# Side-chain replacements in a minibinder against Leucine-rich repeat-containing protein 1

Target, from Trichoplax sp. H2 (possibly a single domain of the protein): GPLGSTIITSLQRKEGHSLGFSITGGFKQADGQYSGIYISKIAKDSIAAVDGKLSAGDILLKINDESMTNVPHSRAVQMLRSEGKIITIVASRQQ

Starting binder, 87 residues: SEKERRVVIIAAVELYNNLSREELKKLKKLVKKARKGNKKDKKKARKYIIELFRKYGGVLFDSEEEAREWLDALIIELDIVIKILKR

Backbone model:
Amino acid sequence: GPLGSTIITSLQRKEGHSLGFSITGGFKQADGQYSGIYISKIAKDSIAAVDGKLSAGDILLKINDESMTNVPHSRAVQMLRSEGKIITIVASRQQ
Amino acid sequence: SEKERRVVIIAAVELYNNLSREELKKLKKLVKKARKGNKKDKKKARKYIIELFRKYGGVLFDSEEEAREWLDALIIELDIVIKILKR
């Protein structure tokens, strides 16, 4: 929709292959809260690119049922590098 | 792409807003040299930017090549942000 849409996708990890999306954000702010975490790029020919549902500019809301709002960048990285075969991403796409 | 550039601009503004005066002065010098520059100058700027992200917030890159490309784009946007915001 015109104000935003929610994307939900599950990506299956493959040994020796990255998921293929880059993130930025999770900056600590003066009030002690953390800024949003954005997908900065989807790598060509990656698991995420083949899946086709995520794109640059999407804001991460959840990884595997863990909220990605108001969390440091390091938490998002930790969740993206977890050892599970399936990783479920909930993201918001703004217009 | 325009979506990728928009994220780079957001990252540039967020980083800029976190910096101390001393960090901003150092970043400004490195960015200016990197914009004129050779590979060594760009590498110095990228290295310092990574230190700042480690301190204030971060990035995760899919590959070393994507990191280099993304940080070089960020250097361009930082040069613009620094000139416009004039802190």

The site centres on the target strand F21–T24 and the neighbouring helix that bears H73 and V77. A binder loop runs along this strand, with the backbones of binder G58 and L60 hydrogen-bonded to those of target G25 and I23. Binder helices 1 and 3 gather around target F27, helix 1 continues past target Y38, S40 and A56, and helix 4 meets target S22, T24, S40 and K41.

All structures and binding effects described here come from computation, not experiment. Each trial is compared with the parent, meaning the best design up to that point, and every replacement is in the binder.

## The binder loop and helix 1

Trial 1 makes the replacement L60→R in the loop, where the leucine pairs its backbone with target I23 and packs against I23 and V77. The variant is a poorer predicted binder than the parent, and it cannot be placed on the target with confidence. A long, positively charged side chain may fit badly in this partly nonpolar groove.

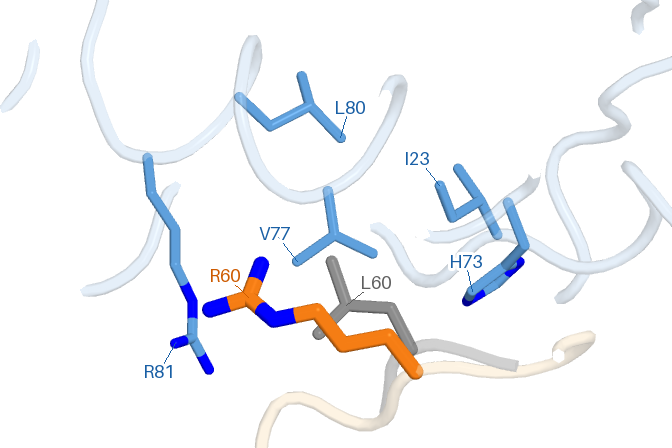
L60→R near target I23, H73 and V77, with the old side chain in gray, the new one in orange and target residues in blue. Each close-up shows one of several predicted models, with close polar atoms joined by dashes; the text counts only contacts that most of the models share.

Trial 2 is E14→L/Y56→Q. Both original residues, on helices 1 and 3 respectively, lie against target F27. The pair ranks lower, and its binding mode is uncertain. Glutamine removes an aromatic neighbour of F27 and leucine removes a charge, but their effects cannot be separated.

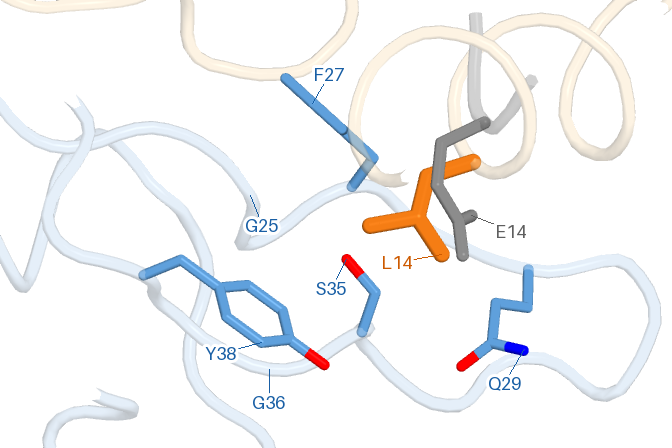
E14→L beside target F27, Q29, S35 and Y38.

In trial 3, A11→V/V59→S, the helix 1 alanine only grazes target T24 and F27, while the loop valine rests on T24 and hydrogen-bonds through its backbone to H73. The result is a poorer predicted binder, with no dependable model of the complex. Added bulk at 11 or lost nonpolar cover over T24 could be responsible.

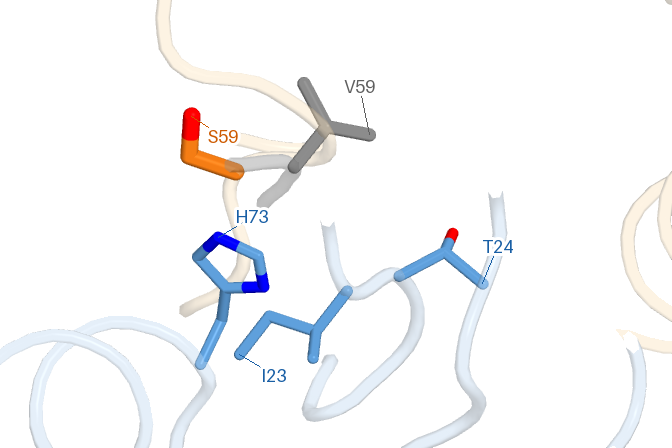
V59→S near target I23, T24 and H73.

Trial 4, K3→F/A11→E, alters two positions on helix 1: the lysine packs against target A56, and the alanine sits at the edge of T24 and F27. This variant ranks much lower and has no reliable placement. Glutamate may bring a charge into a confined space, although the ring at 3 could also contribute.

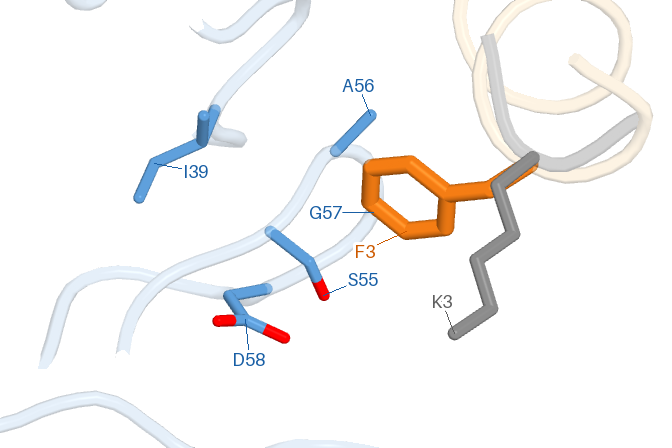
K3→F near target S55, A56 and D58, with the variant laid onto the parent's pose.

Trial 5 introduces F61→Q alone, at a loop residue that only brushes target S22. It ranks below the parent, and the modelled arrangement becomes unreliable. So slight a contact does not explain the result; the ring may instead support the loop from within the binder.

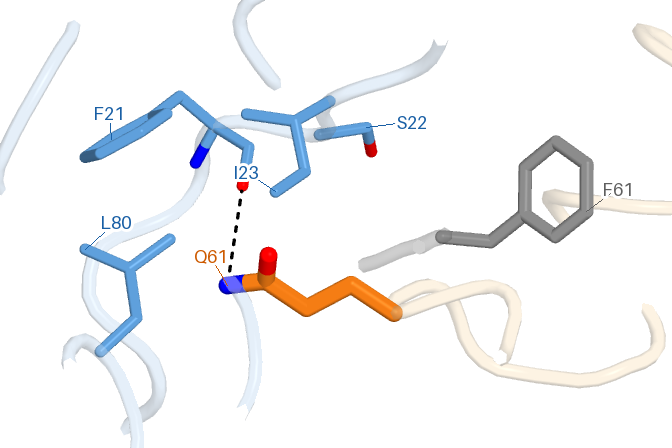
F61→Q near target F21, S22 and I23.

Trial 6 combines E14→D/F61→I, shortening the glutamate that lies on target F27 and replacing the ring near S22. The combination is a far poorer predicted binder, for which no convincing complex emerges. Aspartate offers F27 less surface and suits a helix less well, while the ring at 61 is again missing. Both may matter.

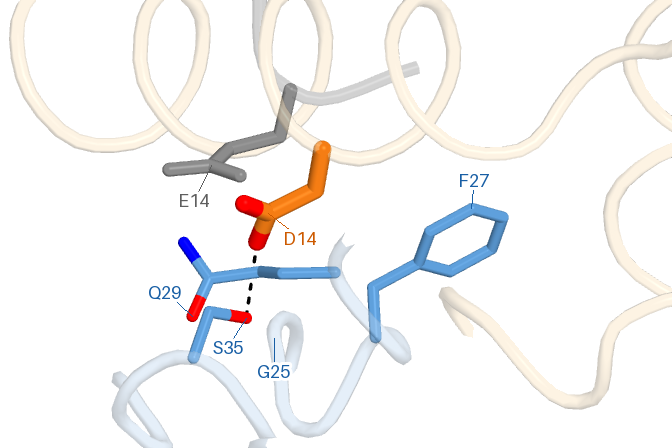
E14→D beside target F27, Q29 and S35.

## Helix 4 and its neighbours

Trial 7 is F53→Y/E69→M. The phenylalanine on helix 3 contacts target F27, and the glutamate on helix 4 forms a salt bridge with target K41. The variant ranks lower, with its position on the target unresolved. The added hydroxyl may be awkward in a nonpolar cluster, but this pair cannot distinguish that from the change at 69.

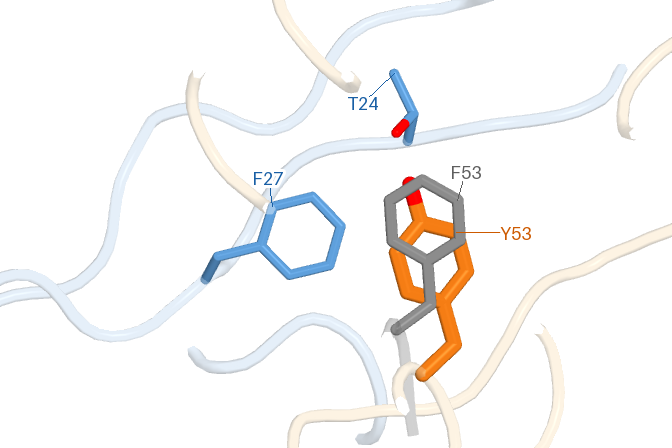
F53→Y near target T24 and F27.

In trial 8, E4→Q/W70→F, the glutamate lies at the margin of target S40, K41 and A56, and the tryptophan covers T24 and S40. A poorer predicted binder results, without a trustworthy pose. The smaller ring may leave space unfilled, and neutralizing E4 may remove some attraction to K41.

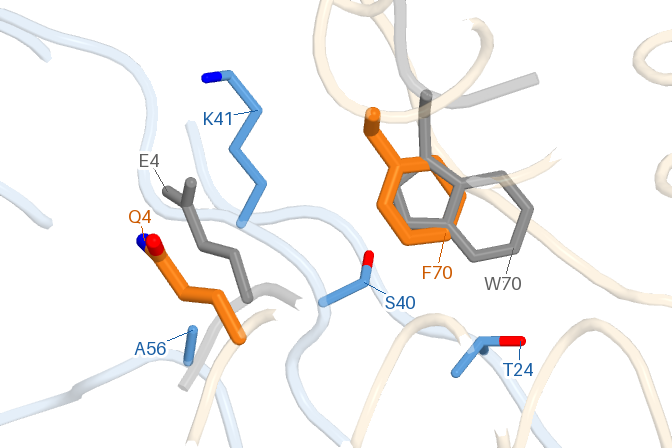
E4→Q and W70→F around target T24, S40, K41 and A56.

Trial 9, L60→V/W70→F, changes the leucine that contacts target I23 and V77 together with the tryptophan over T24 and S40. It falls far below the parent in rank and is not docked with confidence. The drop exceeds that of trial 8, which shares W70→F. This hints that valine, branched next to the backbone, is awkward at 60, though it is not tested alone.

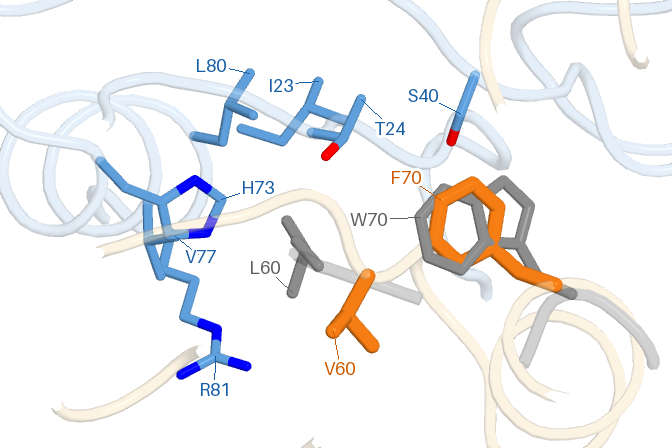
L60→V and W70→F near target I23, T24, S40 and V77, with the variant laid onto the parent's pose.

Trial 10 tests E69→F, replacing the salt-bridge partner of target K41. The variant ranks about level with the parent, which is retained. The new ring makes only glancing contact with K41. The salt bridge therefore seems dispensable, as exposed ion pairs often are, and F53→Y becomes the likelier cause of the decline in trial 7.

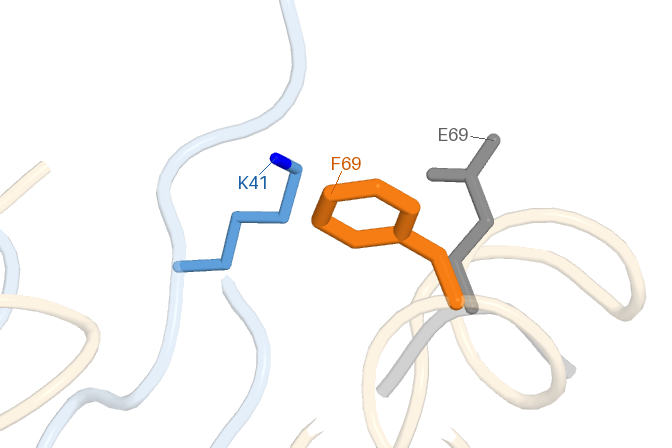
E69→F beside target K41.

## The loop glycines

Trial 11 is G57→E. This binder glycine lightly contacts target G25, G26, F27 and H73. The variant is a much poorer predicted binder, and its orientation on the target is undetermined. Glycine allows close approach and backbone angles that other residues disfavor, and the loop may need either property here.

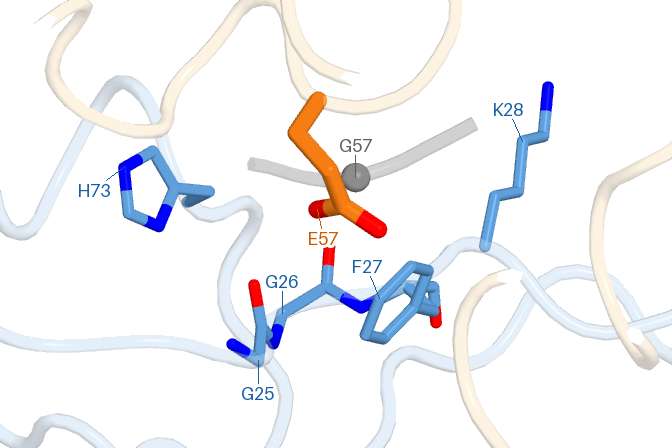
G57→E near target G25, G26, F27 and H73, with the variant laid onto the parent's pose.

Trial 12, A11→N/G57→S, puts small polar side chains in place of the alanine bordering target T24 and F27 and the glycine skirting G25 to F27. The pair ranks far lower, and no credible pose is found. Even serine may be too much at 57. However, every variant that enlarges A11 has also ranked lower, always alongside another replacement, so the cause remains open.

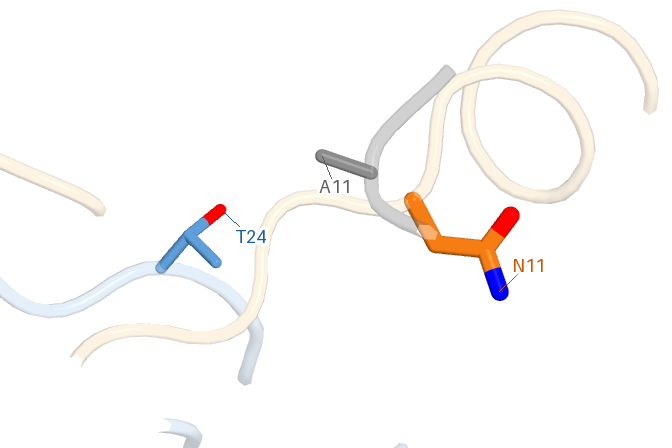
A11→N near target T24, with the variant laid onto the parent's pose.

Trial 13 makes G58→R, at the glycine whose backbone hydrogen-bonds to the backbone of target G25 and to H73. The outcome is a far poorer predicted binder with no well-defined complex. Arginine could in principle make the same backbone bonds, so crowding or a distorted loop is the likely difficulty.

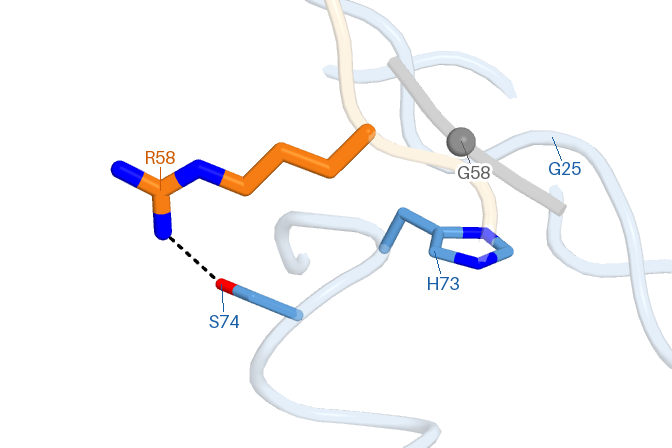
G58→R near target G25, H73 and S74.

## Helix 1 along the target surface

Trial 14 is K3→R/L74→F. The lysine packs against target A56, whereas the leucine, on helix 4, has no persistent contact with the target. The variant is a better predicted binder and becomes the parent. R3 still meets A56 and also reaches target R93, and binder V7 gains contact with Y38. Flat guanidinium groups can stack, which may offset the repulsion between the two arginines. F74 also has no lasting target contact but could improve the binder's internal packing, so neither replacement can take sole credit.

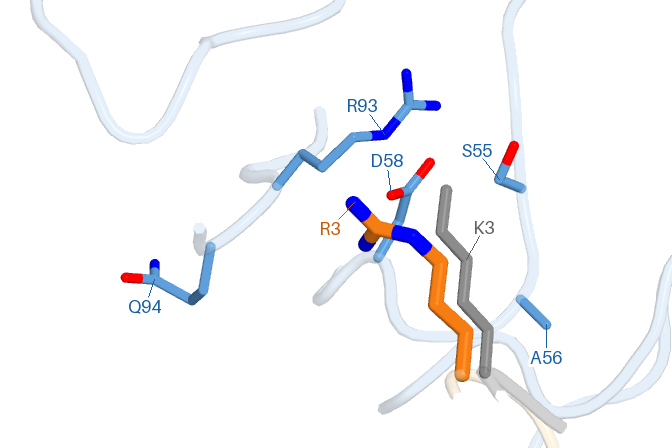
K3→R near target S55, A56 and R93.

Trial 15, R3→K/E14→L, restores lysine where arginine contacts target A56 and R93. It also replaces the glutamate that, in this parent, lies on F27 and hydrogen-bonds to target S35. The variant ranks lower. K3 keeps A56 and remains near the like charge of R93 without packing on it. L14 touches F27 and S35 but cannot form the side-chain hydrogen bond. Binder V59 and W70 also lose T24, and W70 loses S40, suggesting that the binder sits differently as a whole.

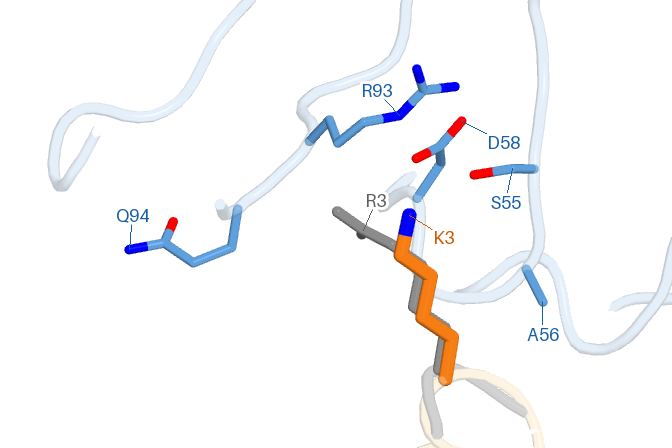
R3→K near target S55, A56 and R93.

## The loop and the start of helix 4

Trial 16 pairs G57→H/E69→D, changing the glycine beside target G25, G26, F27 and H73 and the glutamate that bridges to K41. It ranks much lower, leaving the pose in doubt. Since position 69 tolerated phenylalanine and every side chain tried at 57 accompanies a large decline, histidine is the more probable cause.

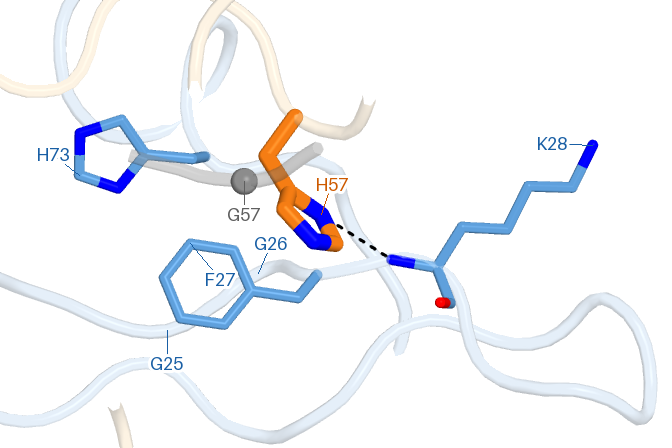
G57→H near target G25, G26, F27 and H73.

Trial 17 is L60→S/E66→D. The leucine pairs with the backbone of target I23 and packs against I23 and V77; the glutamate hydrogen-bonds to S22 and lies against K41 and A43. This variant is a far better predicted binder and is carried forward. S60 preserves the backbone pairing and gives up the nonpolar packing, but hydrogen-bonds to target H73 through both its side chain and its backbone. D66 stays against K41 without the bond to S22. Binder V7 gains contact with target G57, while R3 no longer packs on A56. A small hydroxyl-bearing residue may let the loop settle against H73 in a way that leucine, arginine and valine do not, although the contribution of D66 cannot be separated.

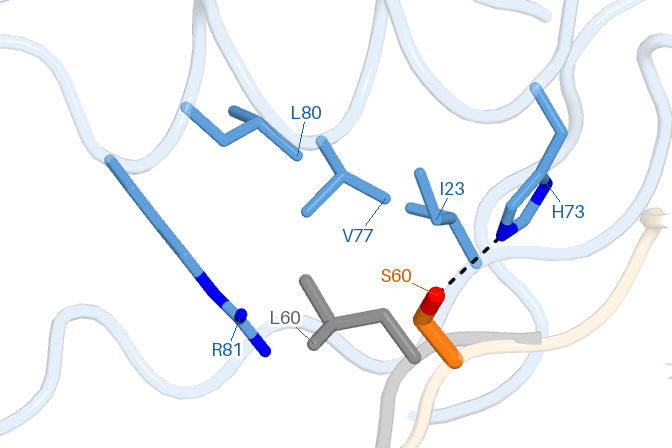
L60→S near target I23, H73 and V77.

## Packing on target F27 and S40

Trial 18 introduces E14→F alone, where the glutamate rests against target F27. It ranks higher and becomes the new parent. F14 contacts the same residue, and ring-against-ring packing plausibly suits F27 better than glutamate, aspartate or leucine does. Binder E69 gains packing on K41. The improvement comes despite the loss of hydrogen bonds from R3 to the A56 backbone and from the V59 backbone to H73, and of the contact between W70 and T24.

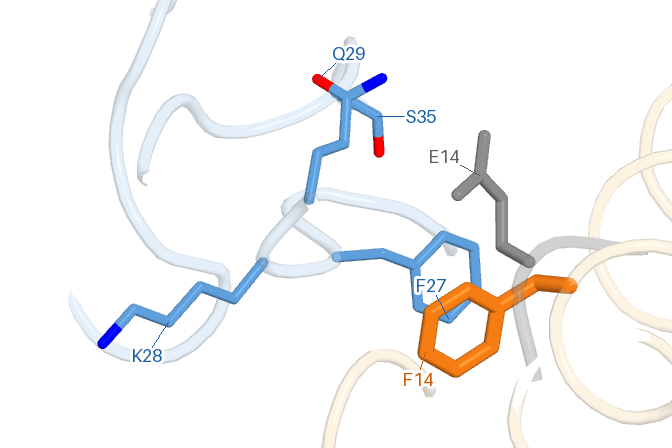
E14→F beside target F27, K28, Q29 and S35.

Trial 19 makes W70→V, replacing the tryptophan that packs against target S40. The variant is a much poorer predicted binder, and the parent stands. V70 touches K41 instead of S40, and binder A11 now packs against F27. The large indole probably fills space between helix 4 and the target that valine cannot, consistent with the lower ranks of both variants containing W70→F.

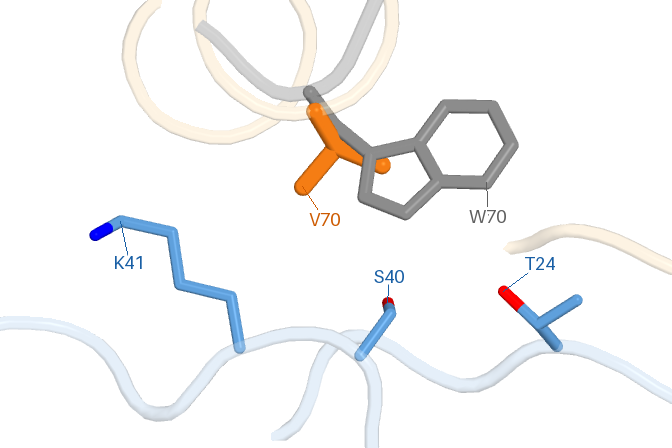
W70→V near target T24, S40 and K41.

## The resulting interface

The best design overall is that of trial 18, carrying K3→R/E14→F/L60→S/E66→D/L74→F. It is a far better predicted binder than the starting design, and its interface is modelled with confidence.

Final binder sequence: SERERRVVIIAAVFLYNNLSREELKKLKKLVKKARKGNKKDKKKARKYIIELFRKYGGVSFDSEEDAREWLDAFIIELDIVIKILKR

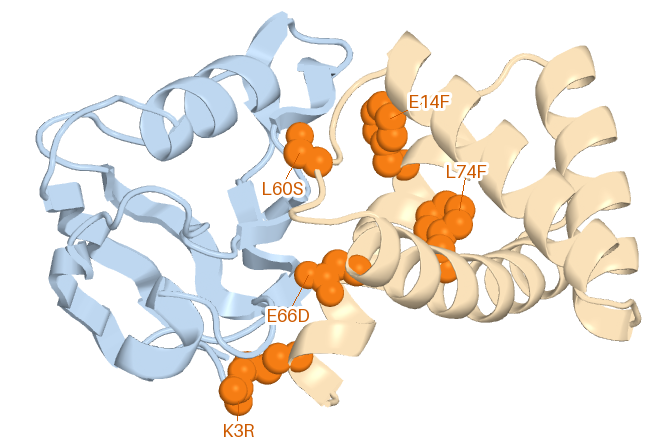
The whole final complex, with the target in pale blue, the binder in pale orange and the side chains that differ from the start as orange spheres.

## What the target wants from a binder

The predictions favor a loop that lies close along the target strand, with binder positions 58 and 60 paired to the backbones of target G25 and I23. They favor glycine at 57 and 58, and serine at 60 to hydrogen-bond with target H73, a preference seen only together with D66. Binder D62, never varied, continues this edge through hydrogen bonds to target S18 and S22.

Beside the loop, the favored surface is largely aromatic. Binder F14 and F53 pack against target F27, and W70 covers S40, while V7 and I10 lie on Y38. At the periphery, R3 hydrogen-bonds to target S55 and rests on R93, and R6 bonds to the backbone of Q95. Binder D66 and E69 flank target K41, although the charge at 69 appears optional.

The predictions argue against side chains at 57 or 58, arginine at 60, a smaller residue at 70 and loss of the ring at 61, despite its slight target contact. On the weaker evidence of paired replacements, they also discourage enlarging A11, changing F53 or Y56, and placing serine at 59 or valine at 60.